# Antibody Fv variants against a Bacillota Cro/Cl family transcriptional regulator

Target sequence: MYQRIRDLREDNDFTQKFVAEKLSFSSTNYAKIERGEVVLTAEILIKLSALYNVSTDYILGLSDCSQRIKQKIK

Starting Fv, numbered sequentially along each chain: VH: EVQLQQSGTVLARPGASVKMSCEASGYNIADRALHWLKKRPGQGLEWIGTIIPRIGFTSYNQRFKGKAKLTAVTSTSTAYMELSSLTNEDSAVYYCTRSIRTGEYTGGFAYWGQGTTLTVSS VL: DIQMTQTTSSLSASLGDRVTISCRASQDIDKDLTWYQQKPDGTVKLLIYYTSNLQSGVPSRFSGSGSGTDYSLTISNLEQEDVANYFCQQIDDYPFTFGGGTKLEIK

Predicted starting complex, target first:
């Protein structure tokens, strides 16, 4: 169960249709992701992280830190 | 406790611009969608648009594109709506609102500012 | 745009009555239907979200039902404090749209 995925959608007042469109999924397939009925792939995580501007660790519930890690080291 | 405090009554002339505010307390304004609504007497509410500061998202009802501009300053927890090229049709009460998190279903707008009255007169 | 229609613009009833306010959408909104109460002083209160879920602090005499395009709000055992304007709203698709409202009065 990926409660944070559902919480992020609710907090932004996005419909499941809107998020599904952004992920190039059907609404039915997206709903399964929120219910934890399918394996969450790295591709889906990356897209959700970009959509909501939060870390993948936050989405997975592995950290309470929503800040995204910068992709490049200076 | 979540509260939305809006700026006071505005009197304006046609052609002017006004900027009204909605100050949020009890949560991080960056993390939630904030909506703006218009209410004219004898008419239903109209959704103007939505701002979500964390993701840099704004969405406008097509009827208000070019009329309304939504911004937010997260450090002061304040959202703004600017209305431009005012006409008598812009005379209304304007609300900022926020939804609830239900954890399962699409929530409704549970938190409302007190409203800002705009009167446009010649 | 999804049009939300409340065909009854005003309704007069007696204390203790049961009344039903209807709301119709121009297309299926998948139960993404919300009800609001607006008092004469302009304050707005969320009553019901997702067709039938009662918001915290709302009396149980309020209930909602419906599916597809047809939705209703029912108020049982009317009280004087229920004098208000009642709006439906759909949040299924952008732009979010509202019904025109139904004013409830106690005679």
């Amino acid at each position: 169960m990926y409660q944070r995925i559902r919480d992020l959608r609710e907090d932004n007042d996005f419909t499941q249709k809107f998020v599904a469109e952004k992920l190039s999924f059907s609404s039915t397939n997206y709903a399964k992701i929120e219910r934890g009925e399918v394996v969450l792939t790295a591709e889906i995580l990356i897209k959700l992280s970009a959509l909501y501007n939060v870390s993948t660790d936050y989405i997975l519930g592995l950290s309470d830190c929503s800040q995204r890690i910068k992709q490049k080291i200076k | 406790e979540v509260q939305l405090q809006q700026s006071g009554t505005v009197l304006a002339r046609p052609g002017a611009s006004v900027k009204m505010s909605c100050e949020a307390s009890g949560y991080n304004i960056a993390d939630r969608a904030l909506h703006w609504l218009k209410k004219r007497p004898g008419q239903g509410l109209e959704w103007i648009g939505t701002i979500i500061p964390r993701i840099g998202f704004t969405s406008y009802n097509q009827r208000f594109k070019g009329k309304a501009k939504l911004t937010a300053v997260t450090s002061t927890s304040t959202a703004y709506m600017e209305l431009s090229s005012l006409t008598n049709e812009d005379s209304a009460v304007y609300y900022c609102t926020r939804s609830i998190r239900t954890g399962e279903y699409t929530g409704g707008f549970a938190y409302w500012g007190q409203g800002t009255t705009l009167t446009v007169s010649s | 745009d999804i049009q939300m229609t409340q065909t009854t613009s005003s309704l007069s009833a007696s204390l203790g009555d049961r009344v039903t306010i209807s709301c119709r959408a121009s297309q299926d909104i998948d139960k993404d239907l919300t009800w609001y109460q607006q008092k004469p002083d302009g304050t707005v209160k969320l009553l019901i979200y997702y067709t039938s879920n009662l918001q915290s602090g709302v009396p149980s005499r309020f209930s909602g039902s419906g599916s597809g395009t047809d939705y209703s709000l029912t108020i049982s055992n009317l009280e004087q404090e229920d004098v208000a304007n009642y709006f439906c709203q759909q949040i299924d698709d952008y732009p979010f749209t509202f019904g025109g409202g139904t004013k409830l009065e106690i005679k």

All structures and binding outcomes described here were computed rather than measured.

## Step 1: heavy Ser99Ile

The binder bearing heavy Ser99Ile was predicted to engage the target less tightly than the reference, initially the starting Fv. The serine, in CDR-H3, had hydrogen-bonded to target Asp13. The variant could not be placed reliably, but isoleucine has no hydroxyl to offer a carboxylate, which may explain the loss. Serine was retained.

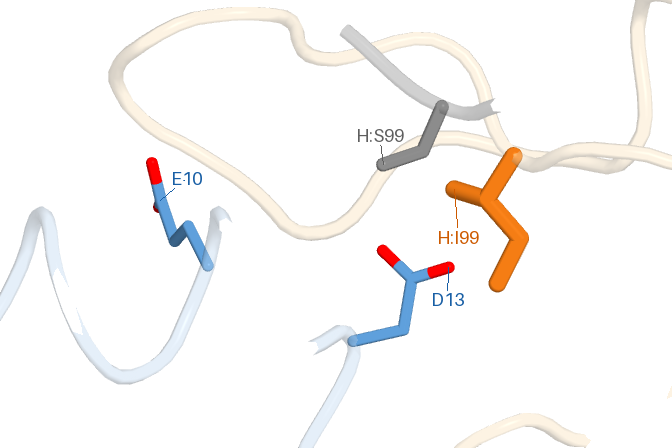
Heavy Ser99Ile near target Glu10 and Asp13, with the old side chain gray, the new one orange and target residues blue. Dashes in these pictures mark polar contacts in a single prediction; the text counts only contacts that most of the models share.

## Step 2: heavy Ile55Ser

Against the target, heavy Ile55Ser made for a worse predicted binder. In CDR-H2, the isoleucine had rested against target Phe14 and Tyr52. The variant's position on the target was uncertain, leaving no new contacts to interpret, and the reference stood.

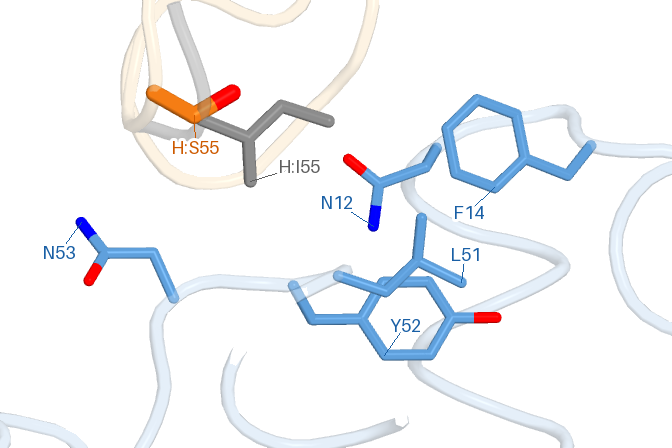
Heavy Ile55Ser with target Asn12, Phe14, Leu51, Tyr52 and Asn53.

## Step 3: heavy Gly103Gln

As for heavy Gly103Gln, the binder ended up binding worse in the prediction. The backbone of this CDR-H3 glycine had hydrogen-bonded to target Gln3, Arg6 and Glu10. No dependable complex emerged with glutamine, whose side chain may have hindered the close approach or backbone conformation that glycine allowed. Glycine was kept.

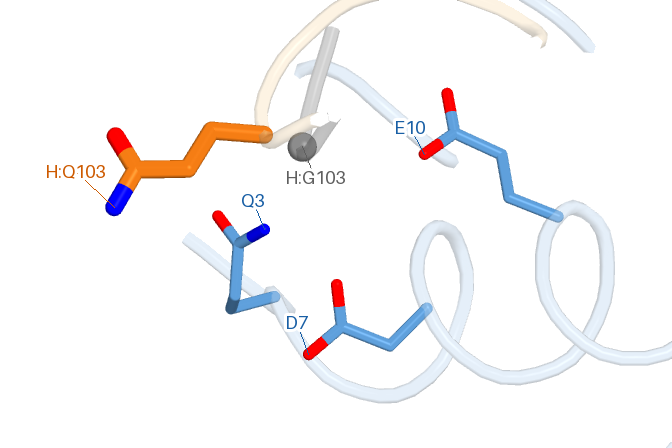
Heavy Gly103Gln with target Gln3, Asp7 and Glu10.

## Step 4: heavy Thr58Glu

Heavy Thr58Glu appeared to improve predicted binding to the target. Neither residue at this CDR-H2 position touched the target consistently, so the contacts did not explain the gain. The variant became the reference.

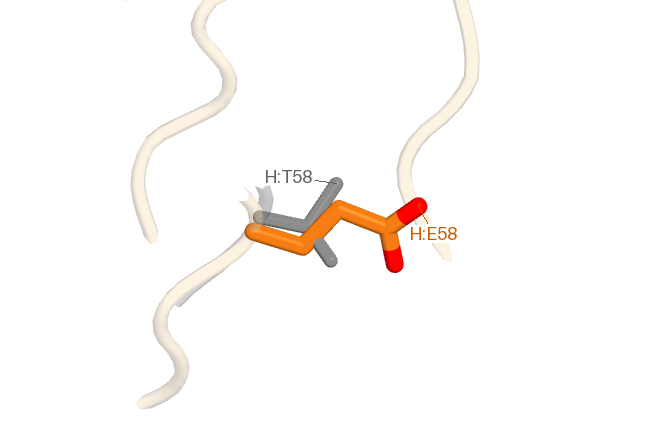
Heavy Thr58Glu, with no target residue near enough to be drawn.

## Step 5: heavy Glu104Lys and Tyr105Met

Relative to the reference, heavy Glu104Lys and Tyr105Met together gave a roughly equivalent predicted binder. The backbone hydrogen bond from heavy position 104 moved from target Glu10 to Arg9. Heavy Tyr105 had only grazed target Glu10, whereas methionine lay against target Gln16 and bonded to Arg9 through its backbone. Heavy Arg101 also gained packing against target Asp11.

These additions brought no net benefit, and neither change was adopted. Bonding through the backbone may explain why position 104 tolerated a charge reversal.

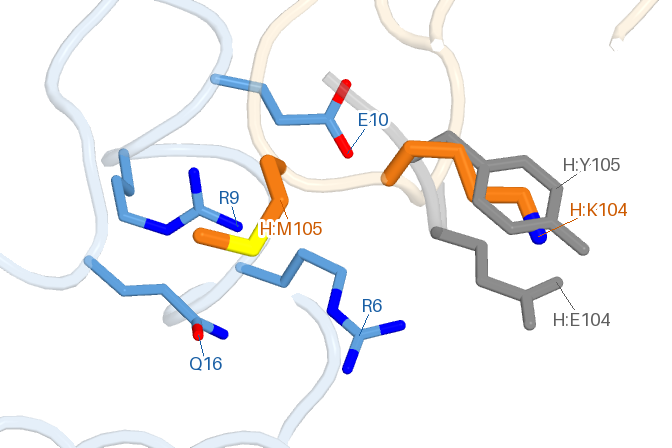
Heavy Glu104Lys and Tyr105Met with target Arg6, Arg9, Glu10 and Gln16.

## Step 6: light Ile91Tyr

The binder bearing light Ile91Tyr was expected to engage the target less tightly than the reference. The CDR-L3 isoleucine had brushed target Thr15. Tyrosine formed a hydrogen bond to target Asp13, but heavy Glu104 lost its backbone bond to target Glu10. The larger ring may have disturbed neighboring CDR-H3, and the change was dropped.

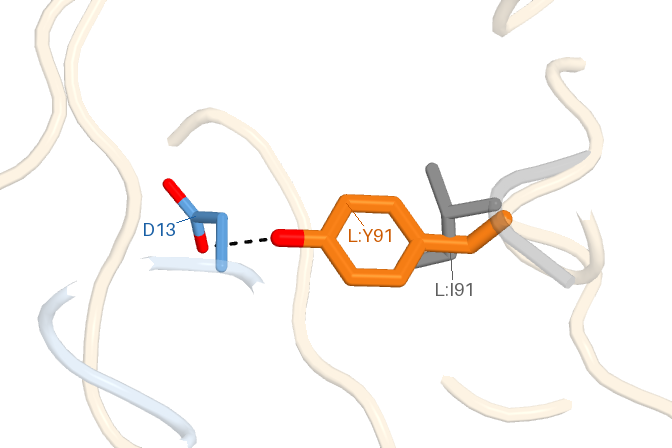
Light Ile91Tyr with target Asp13.

## Step 7: heavy Ile55Ser

Against the target, heavy Ile55Ser now made for a better predicted binder. Serine kept the contact with target Tyr52 and gave up the one with Phe14, which did not by itself explain an improvement. The only sequence difference from step 2 was heavy Glu58, suggesting that the effect depended on the surrounding loop. Ser55 joined Glu58 in the reference.

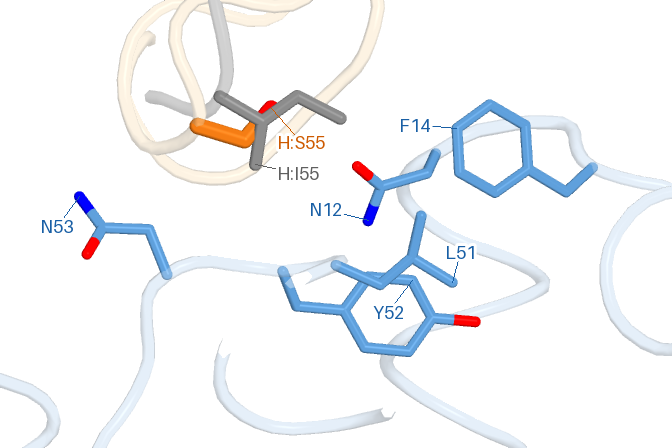
Heavy Ile55Ser with target Asn12, Phe14, Leu51, Tyr52 and Asn53.

## Step 8: heavy Glu104Tyr

As for heavy Glu104Tyr, the binder was predicted to bind about as well as before. Tyrosine preserved the backbone hydrogen bond to target Glu10, bonded likewise to Arg9 and leaned against Arg6. As in step 5, the side chain at this position seemed to matter little. Glutamate remained.

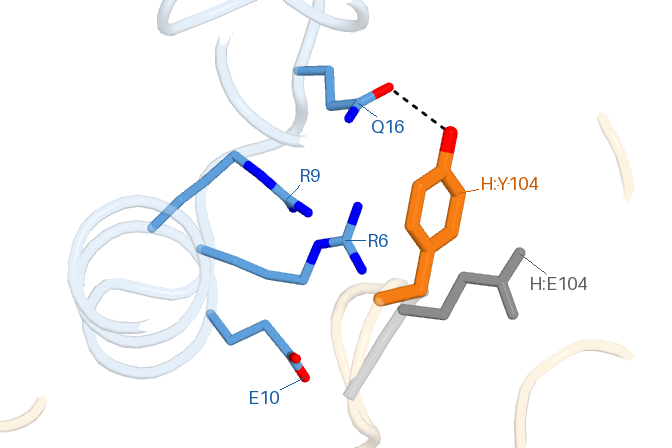
Heavy Glu104Tyr with target Arg6, Arg9, Glu10 and Gln16.

## Step 9: heavy Asp31Glu and Phe57Met

Heavy Asp31Glu and Phe57Met together appeared to impair predicted binding severely. In CDR-H1, either acid at position 31 made only marginal contact with target Asp11. Heavy Phe57 had packed against target Phe14 and Phe18, but methionine reached only Phe14, and heavy Ser55 lost contact with target Tyr52.

A flexible chain plausibly covered this aromatic patch less well than a ring, although the two changes were not separated. Both were discarded.

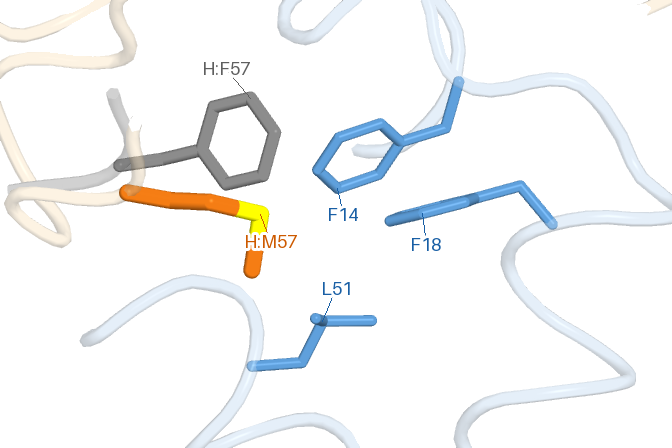
Heavy Phe57Met with target Phe14, Phe18 and Leu51.

## Step 10: heavy Tyr105Glu and light Asp93Asn

Relative to the reference, heavy Tyr105Glu and light Asp93Asn made the Fv a better predicted binder. Heavy Glu105 only skimmed target Glu10, as tyrosine had, and light position 93 had no persistent target contact before or after. Nearby, heavy Thr106 gained packing against target Thr15, perhaps through a small adjustment of CDR-H3. Neither change could be credited alone, and both were carried forward.

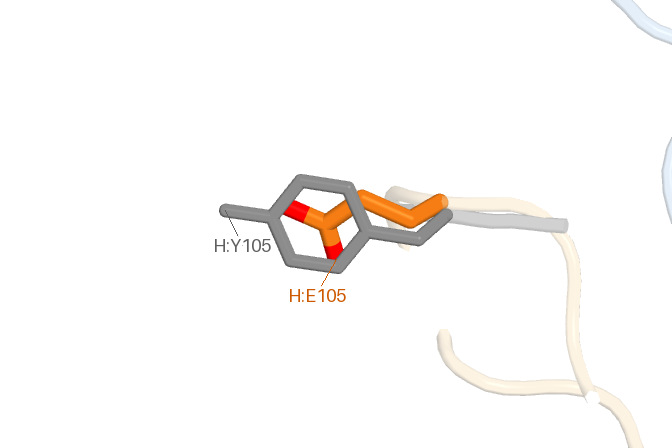
Heavy Tyr105Glu, with no target residue near enough to be drawn.

## Step 11: heavy His35Arg and Phe57Met

The binder bearing heavy His35Arg and Phe57Met was predicted to engage the target far less tightly than the reference. Arginine still lay against target Asp13 and replaced the histidine's hydrogen bond with a salt bridge. Methionine, however, made only glancing contact with target Phe14 and Leu51. Heavy Ala33, Ser55 and Glu104 also lost contacts with target Asp13, Tyr52 and Glu10, respectively.

This second loss involving Met57 was consistent with a need for the ring, although crowding by arginine could have contributed. The reference was unchanged.

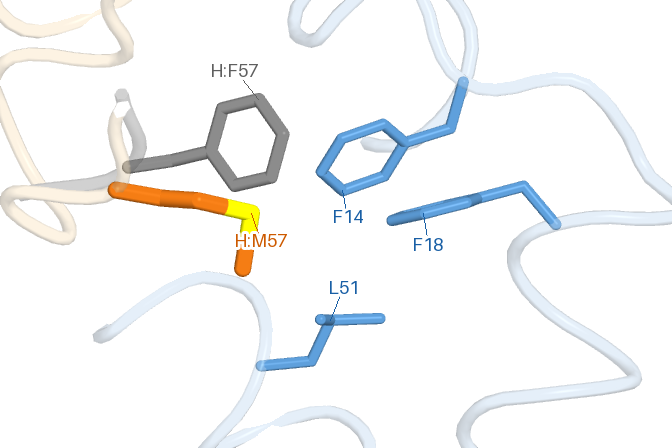
Heavy Phe57Met with target Phe14, Phe18 and Leu51.

## Step 12: heavy Glu105Leu and light Asp92Tyr

Against the target, heavy Glu105Leu and light Asp92Tyr made for a much worse predicted binder. Leucine, like glutamate, scarcely met target Glu10. Light Asp92 had formed a salt bridge with target Lys17, whereas neutral tyrosine merely brushed target Thr15, and heavy Thr106 no longer packed against Thr15. Losing the charge pair was a plausible cause, though not an isolated one. Neither change was kept.

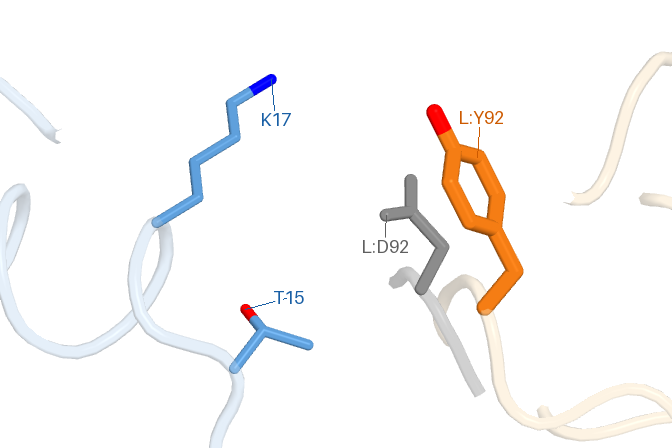
Light Asp92Tyr with target Thr15 and Lys17.

## Step 13: light Tyr94Phe and Phe96Leu

As for light Tyr94Phe and Phe96Leu, the binder ended up with weaker predicted binding. Light Tyr94 had rested on target Phe18, but phenylalanine only grazed Asp13. Light position 96 lost its faint contact with target Asp13.

CDR-H3 contacts shifted too. Heavy Glu105 engaged target Arg9, Thr15 and Gln16, while heavy Thr102, Gly103 and Glu104 lost hydrogen bonds to target Glu10, Arg6 and Arg9, respectively. The original light-chain rings may have helped position that loop, and both were retained.

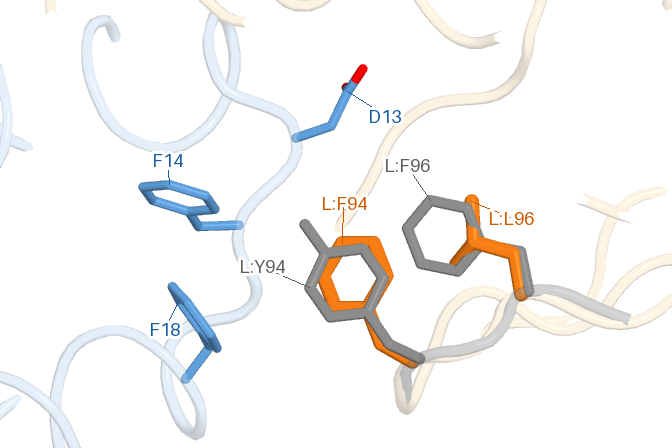
Light Tyr94Phe and Phe96Leu with target Asp13, Phe14 and Phe18.

## Step 14: heavy Arg54Leu

Heavy Arg54Leu appeared to impair predicted binding to the target. Leucine preserved the CDR-H2 backbone hydrogen bond to target Asn53 but lost the arginine's packing against Asn53 and its hydrogen bond to Ser66. The site seemed to suit a long, polar side chain, and arginine stayed.

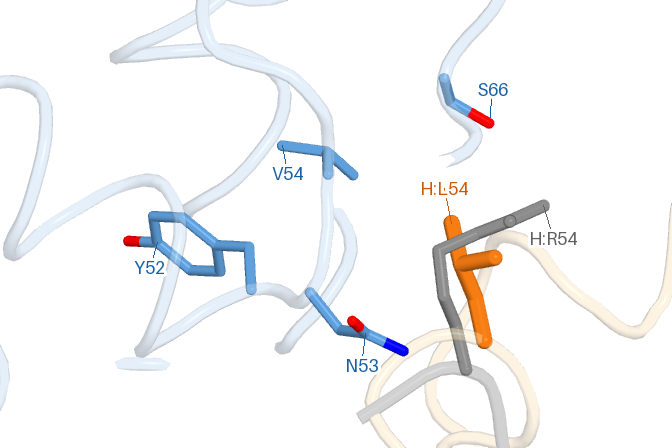
Heavy Arg54Leu with target Tyr52, Asn53, Val54 and Ser66.

## Step 15: heavy Glu105Asp and Thr106Asp

Relative to the reference, heavy Glu105Asp and Thr106Asp made the Fv a far poorer predicted binder. Heavy Glu105 had lightly touched target Glu10, and heavy Thr106 had packed against target Thr15. The variant could not be positioned with confidence. Added negative charge near target Glu10 and Asp13 may have been unfavorable, and the pair was rejected.

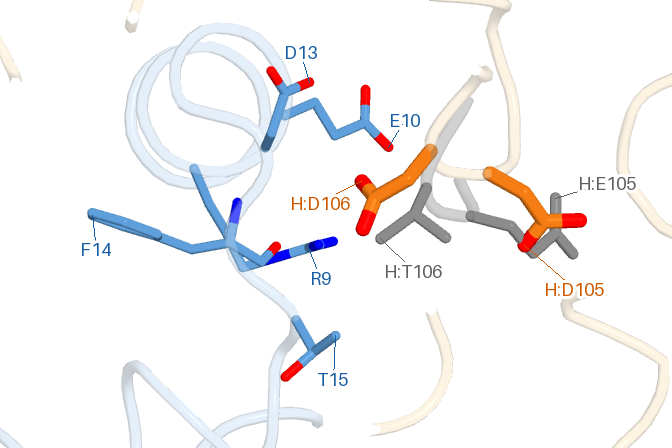
Heavy Glu105Asp and Thr106Asp with target Arg9, Glu10, Asp13, Phe14 and Thr15.

## Final design and target preferences

The best design, from step 10, carried heavy Ile55Ser, Thr58Glu and Tyr105Glu with light Asp93Asn. It was predicted to bind far better than the starting Fv, with moderate confidence in the modelled interface.

Final Fv: VH: EVQLQQSGTVLARPGASVKMSCEASGYNIADRALHWLKKRPGQGLEWIGTIIPRSGFESYNQRFKGKAKLTAVTSTSTAYMELSSLTNEDSAVYYCTRSIRTGEETGGFAYWGQGTTLTVSS VL: DIQMTQTTSSLSASLGDRVTISCRASQDIDKDLTWYQQKPDGTVKLLIYYTSNLQSGVPSRFSGSGSGTDYSLTISNLEQEDVANYFCQQIDNYPFTFGGGTKLEIK

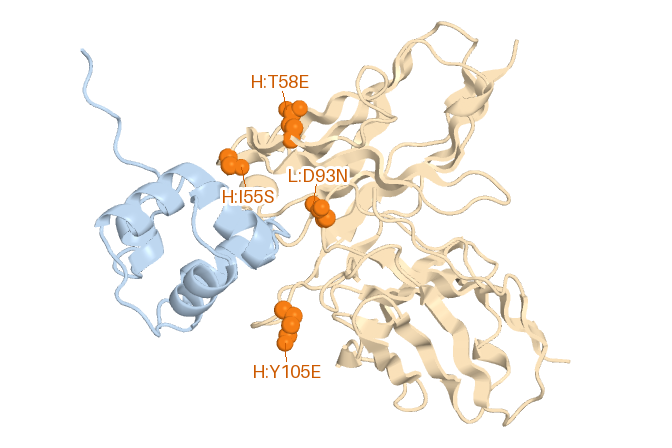
The final complex, with the target pale blue, the binder pale orange and side chains that differ from the start as orange spheres.

The predictions favored positive and hydrogen-bonding partners for the target's acidic stretch. Heavy Arg32 and Arg101 formed salt bridges with target Asp11, and Arg101 also with Asp7. Heavy Thr102 bonded to target Glu10, and heavy His35 and Ser99 to target Asp13. Glycine suited heavy position 103, whereas position 104 accepted varied side chains.

Target Phe14 and Phe18 appeared to favor aromatic partners, supplied by heavy Phe57 and light Tyr94, with heavy Ile52 also against Phe14. At the margins, the preferred variants paired light Asp92 with target Lys17, heavy Arg54 with target Asn53 and Ser66, and heavy Thr106 with target Thr15. Serine at heavy position 55 was favored only once heavy Glu58 was present.

The predictions argued against bulkier residues at heavy 99, heavy 103 and light 91, and against leucine at heavy 54. Paired changes also cautioned against removing the CDR-H2 ring or the light 92 charge, altering light 94 and 96 together, and placing aspartates at heavy 105 and 106.